# Nanobody edits at a helical site on a Rhodothermus oxygenase

A glutamate flanked by arginines along a helix marks the site that this nanobody faces on its target, a 2OG-Fe(II) oxygenase from Rhodothermus. All structures and binding outcomes here are predictions, with no experimental measurements behind them.

Target sequence: MERARPIDRRRMASWIDPFIETLARQGWATTTEAFTPAQIQALYREAQELDRVGAFRPAAIGHGAEQTLRRDIRGDRIYWLDPEHPTPAQEVYWQVVDQLRRRLNETLFLSLHDAEAHLAIYPPGSFYRRHLDQHRGRALRLITLVLYLNPDWRPEDGGQLRIYPDPEAPDEGIDLLPEGGLLVGFRSDTIPHEVLPARRARYSLTGWLRRFDPLALLR

Starting nanobody: EVQLVESGGGVVQPGGSLRLSCAASGSTISNLVMYWYRQAAGIERELIATIYRDGGTDYVDSVKGRFTISRDNSENTMYLQMNSLRAEDTGLYYCAAWNPASGSNRLYWGQGTLVTVSS

Computed backbone of the complex, before any changes:
């Protein structure tokens, strides 16, 4: 009898097509099925290990030579992942993101070339003012993915991601609590969003699916 | 440079127990996040257990409740206690380590120790 293949990313794909259909219809989507609780806990503990050794840096706004620190705009500290040298927990993240990227290309013809991602920590009371993830200059980021890592998050802790999905009602936001295991996806160029302050430290893993940058060949 | 050497593999009957050891040199294990992986024939390596610097642990569902990862800082050695062994636990068992302070996510690997569960 032919042996069954080992754990196959195709079984994890069951959440992907509904997620993509929702993303295409409304510009944003959520799921709790992309990662197991154990995988979320591994990422959370890893973020804590990196924080304890001082690996996180204050996040800037802007891009390239125009990057600057503006704590009145964003207060998170970040740690960029290196996809060439992932830890075991990060390897799981890249596999899931790669499956999603490939399926997005097949179904929506987006020509997504790669992904970048960083861990983020928002200390208590910190925030990120309303913005779009796609800034002027090179518009490479097409899909934003935010994976929340926080155990036992309660509504009174705050820290919502507020998204503004309706351009006809630009002041009407939808609040999403940053509960561990929640994956939020949205179009980087059209969905304004902000991070509200929380009473406790707030952990996330934010990634972007990007199209090819032909100017990277000149560097 | 961290070196890891596994030992304690062998042949055991279903329902039996085995304890694997991973002796480290070149770094103090209290500075490391450490892992156990296993590899069955024809299958890619799978992570099965993690021990963090603060002593916290994570397990995959297939070993939870049966396997216990631990360490002894005075012996600079990590352990995997395997109880209630099943045929599907057969494979090569590797330890691995990551130093989060190094500025790199590179893992250090042992050479593996074979565990065979059979009647």
């Amino acid at each position: 009898m032919e042996r069954a293949r080992p754990i196959d990313r195709r079984r994890m794909a069951s959440w992907i097509d509904p997620f993509i259909e929702t993303l295409a219809r409304q510009g944003w989507a959520t799921t709790t099925e992309a990662f197991t609780p154990a995988q979320i806990q591994a990422l959370y503990r890893e973020a804590q290990e990196l924080d304890r050794v001082g690996a996180f840096r204050p996040a800037a706004i802007g891009h390239g030579a125009e990057q600057t620190l503006r704590r009145d705009i964003r207060g998170d500290r970040i740690y960029w992942l290196d996809p060439e040298h992932p830890t075991p927990a990060q390897e799981v993240y890249w596999q899931v993101v790669d499956q999603l990227r490939r399926r997005l290309n097949e179904t929506l013809f987006l020509s997504l070339h790669d992904a970048e991602a960083h861990l983020a920590i928002y200390p208590p009371g910190s925030f990120y003012r309303r913005h779009l993830d796609q800034h002027r200059g090179r518009a490479l980021r097409l899909i934003t993915l935010v994976l929340y890592l926080n155990p036992d998050w309660r509504p009174e802790d705050g820290g919502q991601l507020r998204i503004y999905p309706d351009p006809e009602a630009p002041d009407e936001g939808i609040d999403l609590l940053p509960e561990g295991g929640l994956l939020v996806g949205f179009r980087s160029d059209t969905i304004p969003h902000e991070v509200l302050p929380a009473r406790r430290a707030r952990y996330s893993l934010t990634g972007w699916l990007r199209r090819f940058d032909p100017l990277a060949l000149l560097r | 440079e961290v070196q890891l050497v596994e030992s304690g593999g062998g042949v055991v009957q279903p329902g039996g127990s085995l304890r694997l050891s991973c002796a480290a040199s070149g770094s103090t294990i209290s500075n490391l996040v450490m892992y156990w992986y296993r590899q069955a024939a024809g299958i890619e390596r799978e992570l099965i257990a993690t021990i963090y610097r603060d002593g916290g642990t994570d397990y995959v569902d297939s070993v939870k409740g049966r396997f216990t990862i631990s360490r002894d800082n005075s012996e600079n050695t990590m352990y995997l206690q395997m109880n209630s062994l099943r045929a599907e636990d057969t494979g090569l068992y590797y330890c691995a380590a990551w130093n989060p302070a190094s500025g790199s996510n590179r893992l250090y690997w042992g050479q593996g120790t074979l565990v065979t569960v059979s009647s």

Numbering is sequential along each chain and follows no antibody scheme. The glutamate is target Glu49, between Arg45 and Arg52, and the site extends to a loop around target Pro88. Each design is made from the best one so far, called the parent.

## Aspartate in place of Arg53

Predicted affinity falls sharply from that of the starting nanobody with aspartate in place of Arg53 in CDR2. The arginine lies against target Glu49, forming a salt bridge and a backbone hydrogen bond, whereas the variant cannot be placed reliably. Repulsion between carboxylates is a plausible cause, and the edit is dropped.

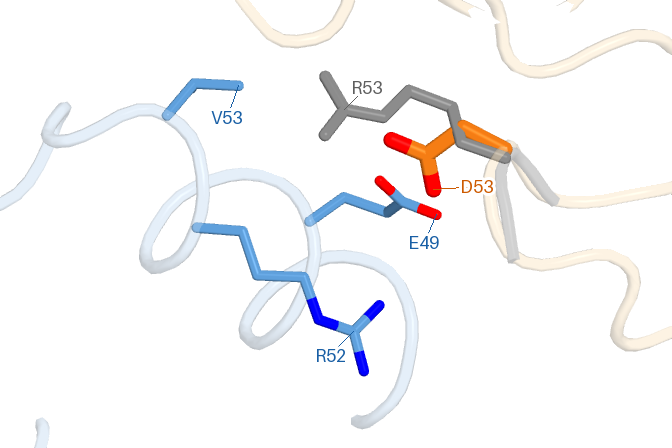
Aspartate (orange) in place of Arg53 (gray), overlaid on the parent's pose, with target Glu49, Arg52 and Val53 in blue. These views use one predicted model apiece and draw its polar contacts as dashes; some don't hold up in repeat predictions, and the text doesn't count them.

## Aspartate in place of Asn31

With aspartate in place of Asn31 in CDR1, predicted binding is up on the parent. Neither side chain holds a steady contact with the target, although binder Thr57 gains a backbone hydrogen bond to target Arg45. The local contacts do not explain the improvement. This design becomes the parent.

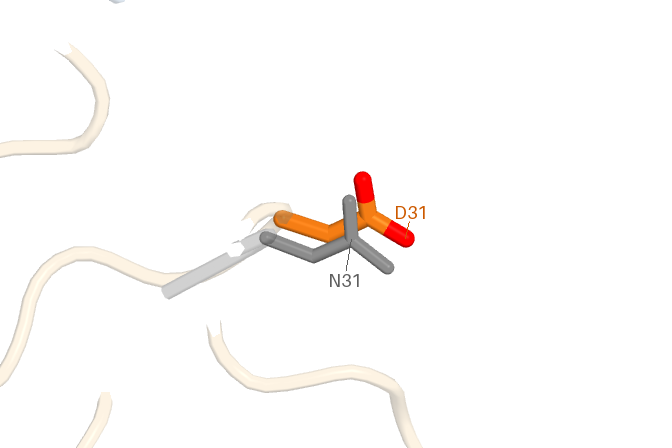
Aspartate in place of Asn31, with no target residue near enough to draw.

## Proline in place of Tyr52

With proline in place of Tyr52 in CDR2, the nanobody is expected to bind more loosely. The tyrosine rests against target Arg45 and Glu49, while proline only grazes Arg45. The pose shifts, and binder Val33 loses its packing, and Arg53 its backbone hydrogen bond, to Glu49. The Thr57 bond also disappears. The aromatic ring probably helps seat the binder on the helix, and it stays.

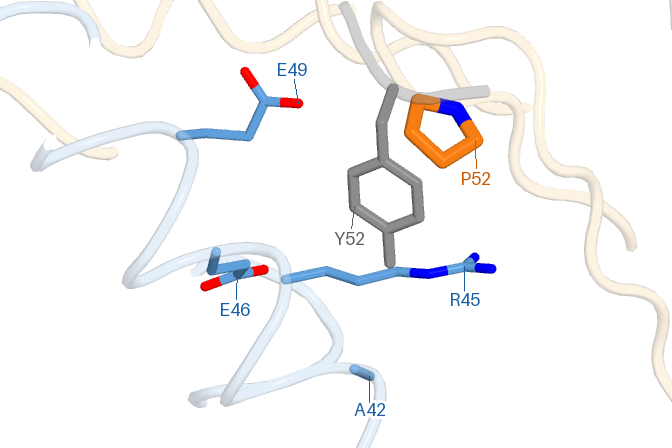
Proline in place of Tyr52, with target Ala42, Arg45, Glu46 and Glu49.

## Serine in place of Arg53, alanine in place of Gly56

Serine in place of Arg53 and alanine in place of Gly56, both in CDR2, leave the nanobody a stronger predicted binder. Serine gives up the salt bridge but keeps the backbone bond to target Glu49 and adds hydrogen bonds to Glu49 and Arg52. Alanine, like glycine, only brushes target Arg45. The pose shifts, costing contacts that include the salt bridge from binder Asp54 to target Arg52. This design cannot separate the two edits, and both are carried forward.

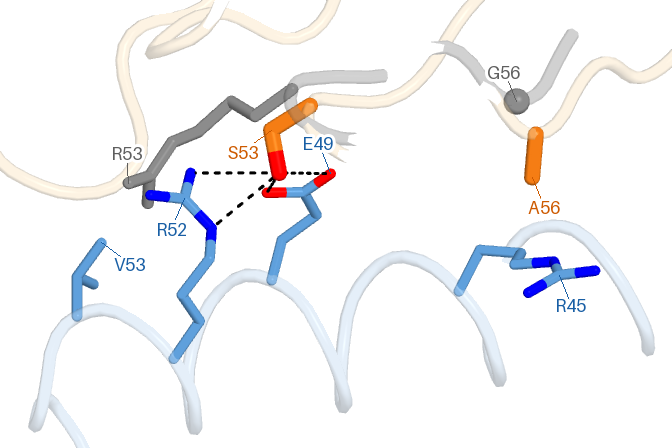
Serine in place of Arg53 and alanine in place of Gly56, with target Arg45, Glu49, Arg52 and Val53.

## Phenylalanine in place of Tyr35, arginine in place of Asp58

Computed affinity drops steeply with phenylalanine in place of Tyr35 in CDR1 and arginine in place of Asp58 in CDR2. In the parent, Tyr35 meets target Pro88 and Asp58 hydrogen-bonds to target Gln41. The variant has no dependable pose. A long cation may sit poorly near target Arg45, but either edit could contribute, and neither is kept.

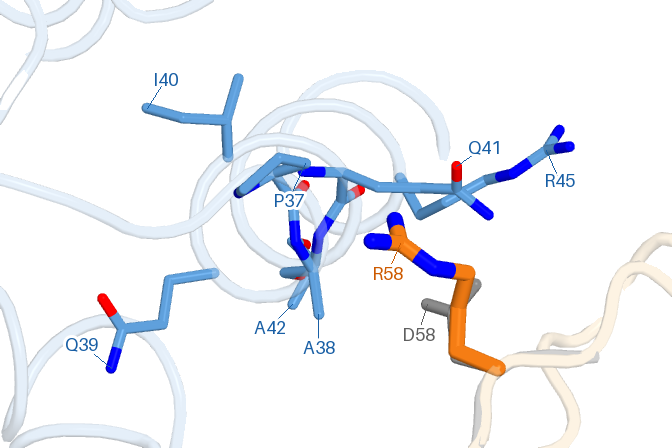
Arginine in place of Asp58, overlaid on the parent's pose, with target residues including Ala38, Gln41, Ala42 and Arg45.

## Isoleucine in place of Val33

Isoleucine in place of Val33 in CDR1 brings predicted binding down. Both residues lie against target Glu49. Elsewhere, binder Pro100 loses its contact with target Val53, while contacts with target Pro88 and Tyr79 return. The extra carbon may disturb a close fit against the helix, and valine remains.

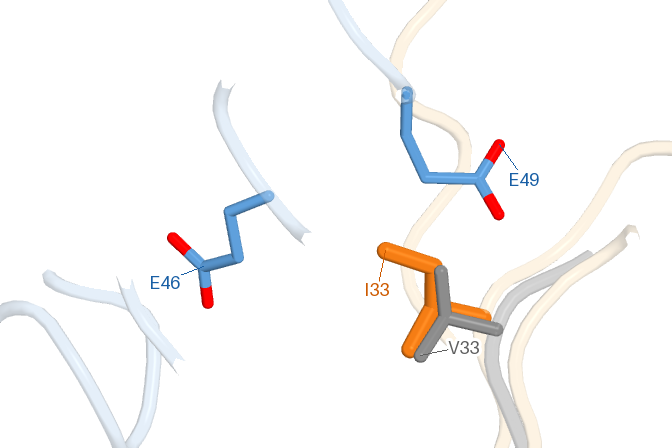
Isoleucine in place of Val33, with target Glu46 and Glu49.

## Tyrosine in place of Leu107

With tyrosine in place of Leu107 in CDR3, the nanobody is predicted to bind less tightly. Either side chain rests on target Pro88, so the contacts offer no clear reason. Leucine may simply match the space better, and it is retained.

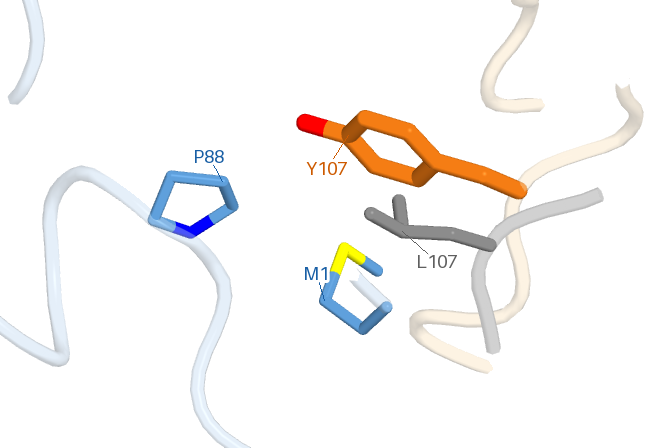
Tyrosine in place of Leu107, with target Met1 and Pro88.

## Tryptophan in place of Asp31, glutamate in place of Ser53

Tryptophan in place of Asp31 and glutamate in place of Ser53 leave a far weaker predicted binder. In the current parent, Asp31 makes a backbone hydrogen bond to target Arg52, and Ser53 links Glu49 and Arg52. The variant adopts a different pose, with Trp31 lacking a steady partner and Glu53 against target Leu69. An acid facing Glu49 may again be unfavorable, though the tryptophan's share is unknown. Both edits are discarded.

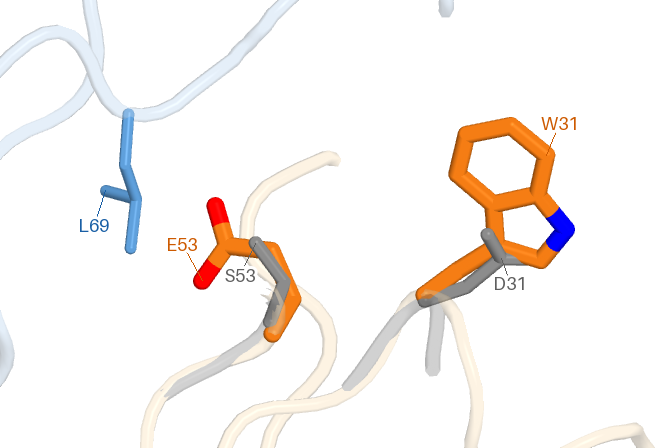
Glutamate in place of Ser53 and tryptophan in place of Asp31, with target Leu69 and the parent overlaid on the new pose.

## Histidine in place of Val33

Relative to the parent, modelled affinity decreases greatly with histidine in place of Val33. Valine's packing against target Glu49 gives way to a complex with no reliable arrangement. Together with the isoleucine result, this suggests little room for a larger side chain. The parent stands.

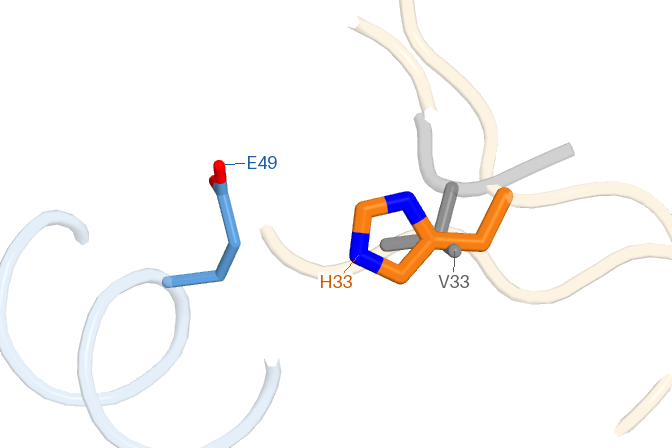
Histidine in place of Val33, with target Glu49.

## Histidine in place of Ser53, asparagine in place of Leu107

With histidine in place of Ser53 and asparagine in place of Leu107, predicted binding is down. Histidine preserves the hydrogen bonds to target Glu49 and Arg52 and adds packing against both. Asparagine loses leucine's contact with target Pro88, although binder Leu47 now reaches that proline. Losing the leucine at 107 could explain the decline, but histidine's bulk could too. Neither edit is kept.

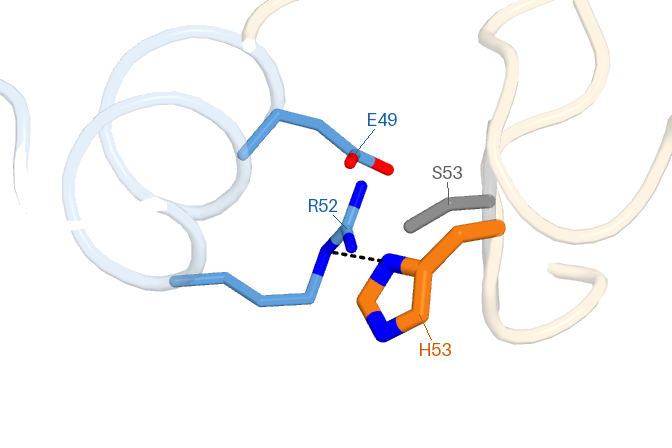
Histidine in place of Ser53, with target Glu49 and Arg52.

## Phenylalanine in place of Tyr35

With phenylalanine in place of Tyr35 as the sole edit, the nanobody is expected to bind more loosely. The ring still meets target Pro88, and binder Tyr37 and Asn105 gain contacts with target Pro88 and Tyr79, respectively. The hydroxyl appears useful for a reason the contacts do not reveal, and tyrosine stays.

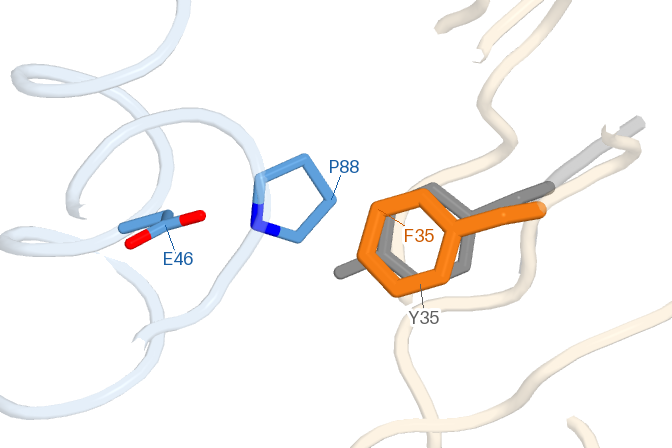
Phenylalanine in place of Tyr35, with target Glu46 and Pro88.

## Valine in place of Ala101

Valine in place of Ala101 in CDR3 leaves the nanobody a weaker predicted binder. Both side chains touch target Val53, and the larger one finds no new partner. A methyl group may be all that fits comfortably at this hydrophobic contact. Alanine is retained.

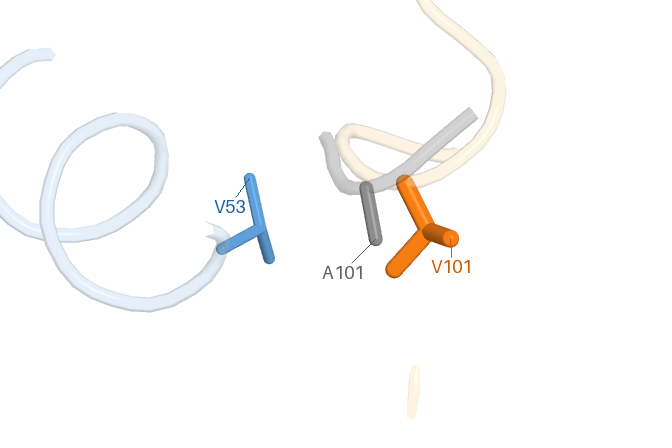
Valine in place of Ala101, with target Val53.

## Lysine in place of Ser53, isoleucine in place of Ala101

Predicted affinity falls far below the parent's with lysine in place of Ser53 and isoleucine in place of Ala101. The parent's small residues meet target Glu49, Arg52 and Val53, but the variant yields no trustworthy pose. Crowding along this stretch of helix is plausible, though it cannot be assigned to either edit. Both are dropped.

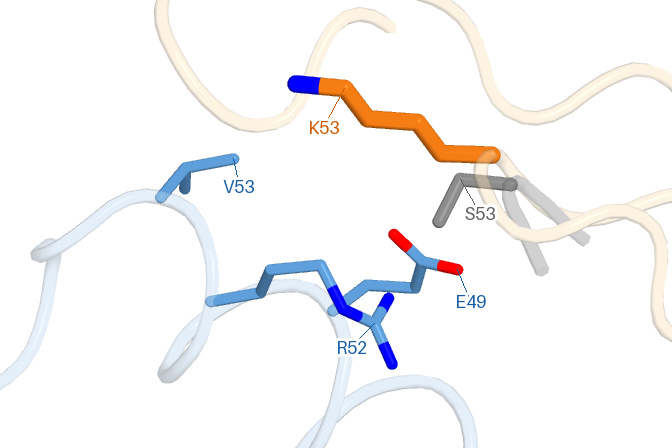
Lysine in place of Ser53, with target Glu49, Arg52 and Val53.

## Leucine in place of Asp58

Leucine in place of Asp58 brings predicted binding up. Aspartate touches and hydrogen-bonds to target Gln41, while leucine forgoes that bond and lies across Ala38, Gln41 and Ala42. The alanines, a helical turn apart, offer a nonpolar patch that probably suits a hydrocarbon better than a carboxylate. This design becomes the parent.

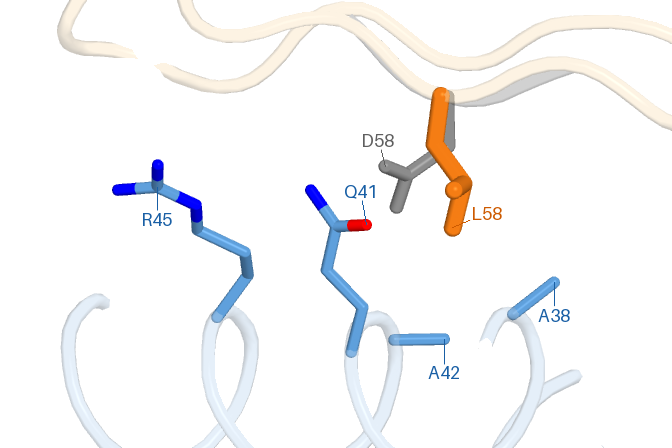
Leucine in place of Asp58, with target Ala38, Gln41, Ala42 and Arg45.

## Glutamine in place of Asp31, phenylalanine in place of Tyr35

With glutamine in place of Asp31 and phenylalanine in place of Tyr35, the nanobody is predicted to bind much more loosely. Glutamine keeps the backbone bond to target Arg52 and adds further hydrogen bonding to it, but phenylalanine no longer holds target Pro88. Phenylalanine is unfavorable alone in the previous parent and probably contributes, while glutamine's effect is unresolved. Neither edit is adopted.

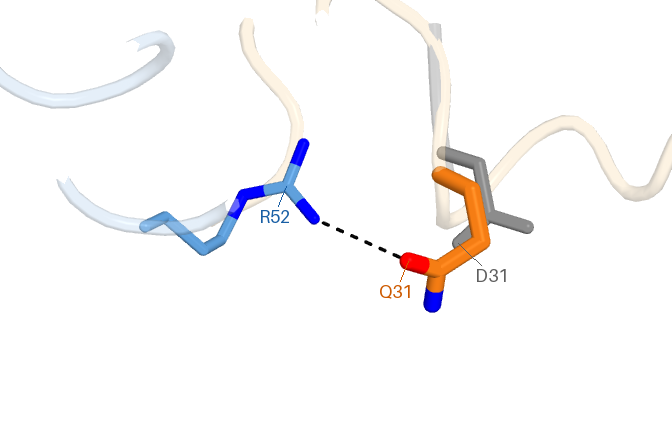
Glutamine in place of Asp31, with target Arg52.

## Arginine in place of Ser53

Arginine in place of Ser53, restoring the starting residue, leaves a far weaker predicted binder. The salt bridge to target Glu49 returns, but target Arg52 loses its hydrogen bonds with binder positions 53 and 31. Binder Pro100 parts from target Val53, and binder Asp54 sits close to the like-charged Glu49. The salt bridge apparently cannot offset these changes, and serine is kept.

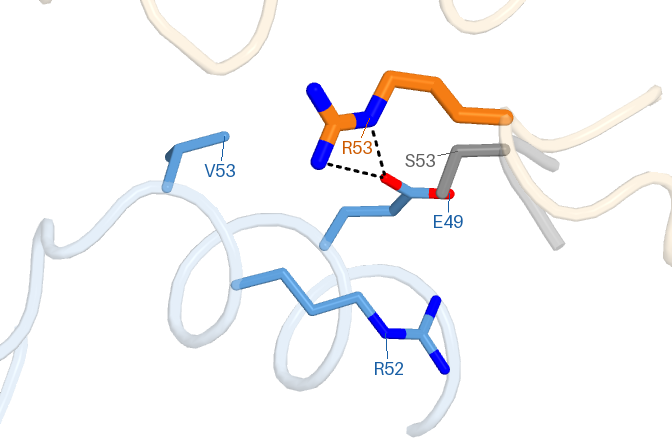
Arginine in place of Ser53, with target Glu49, Arg52 and Val53.

## The final design and what the predictions favor

The best design carries Asp31, Ser53, Ala56 and Leu58. Its interface is modelled with confidence, and its predicted binding is far better than the starting nanobody's.

Final sequence: EVQLVESGGGVVQPGGSLRLSCAASGSTISDLVMYWYRQAAGIERELIATIYSDGATLYVDSVKGRFTISRDNSENTMYLQMNSLRAEDTGLYYCAAWNPASGSNRLYWGQGTLVTVSS

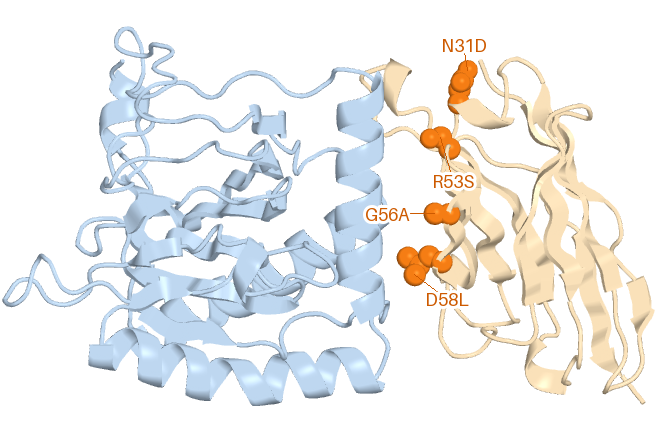
The final complex, with the target pale blue, the binder pale orange and the side chains that differ from the start as orange spheres.

At the charged face of the target helix, the predictions favor a small, neutral hydrogen-bonding residue at binder position 53, where serine engages both Glu49 and Arg52. Around it, binder Tyr52 supplies an aromatic surface for target Arg45 and Glu49, and binder Asp54 pairs with Arg45. Aspartate is preferred to asparagine at binder position 31, while the separate value of Ala56 is untested.

Elsewhere the predictions favor closely sized, largely nonpolar binder side chains: Leu58 over target Ala38 and Ala42, Val33 against Glu49, Ala101 against Val53, and Leu107 and Tyr35, with its hydroxyl, on Pro88. The unedited CDR3 residues Trp98, Pro100 and Asn105 complete the interface across the helix and the loop.

The predictions disfavor extra bulk at binder positions 33 and 101, proline at 52, phenylalanine at 35 and tyrosine at 107. They also argue against a charge of either sign at 53, even one that forms a salt bridge with the target's Glu49.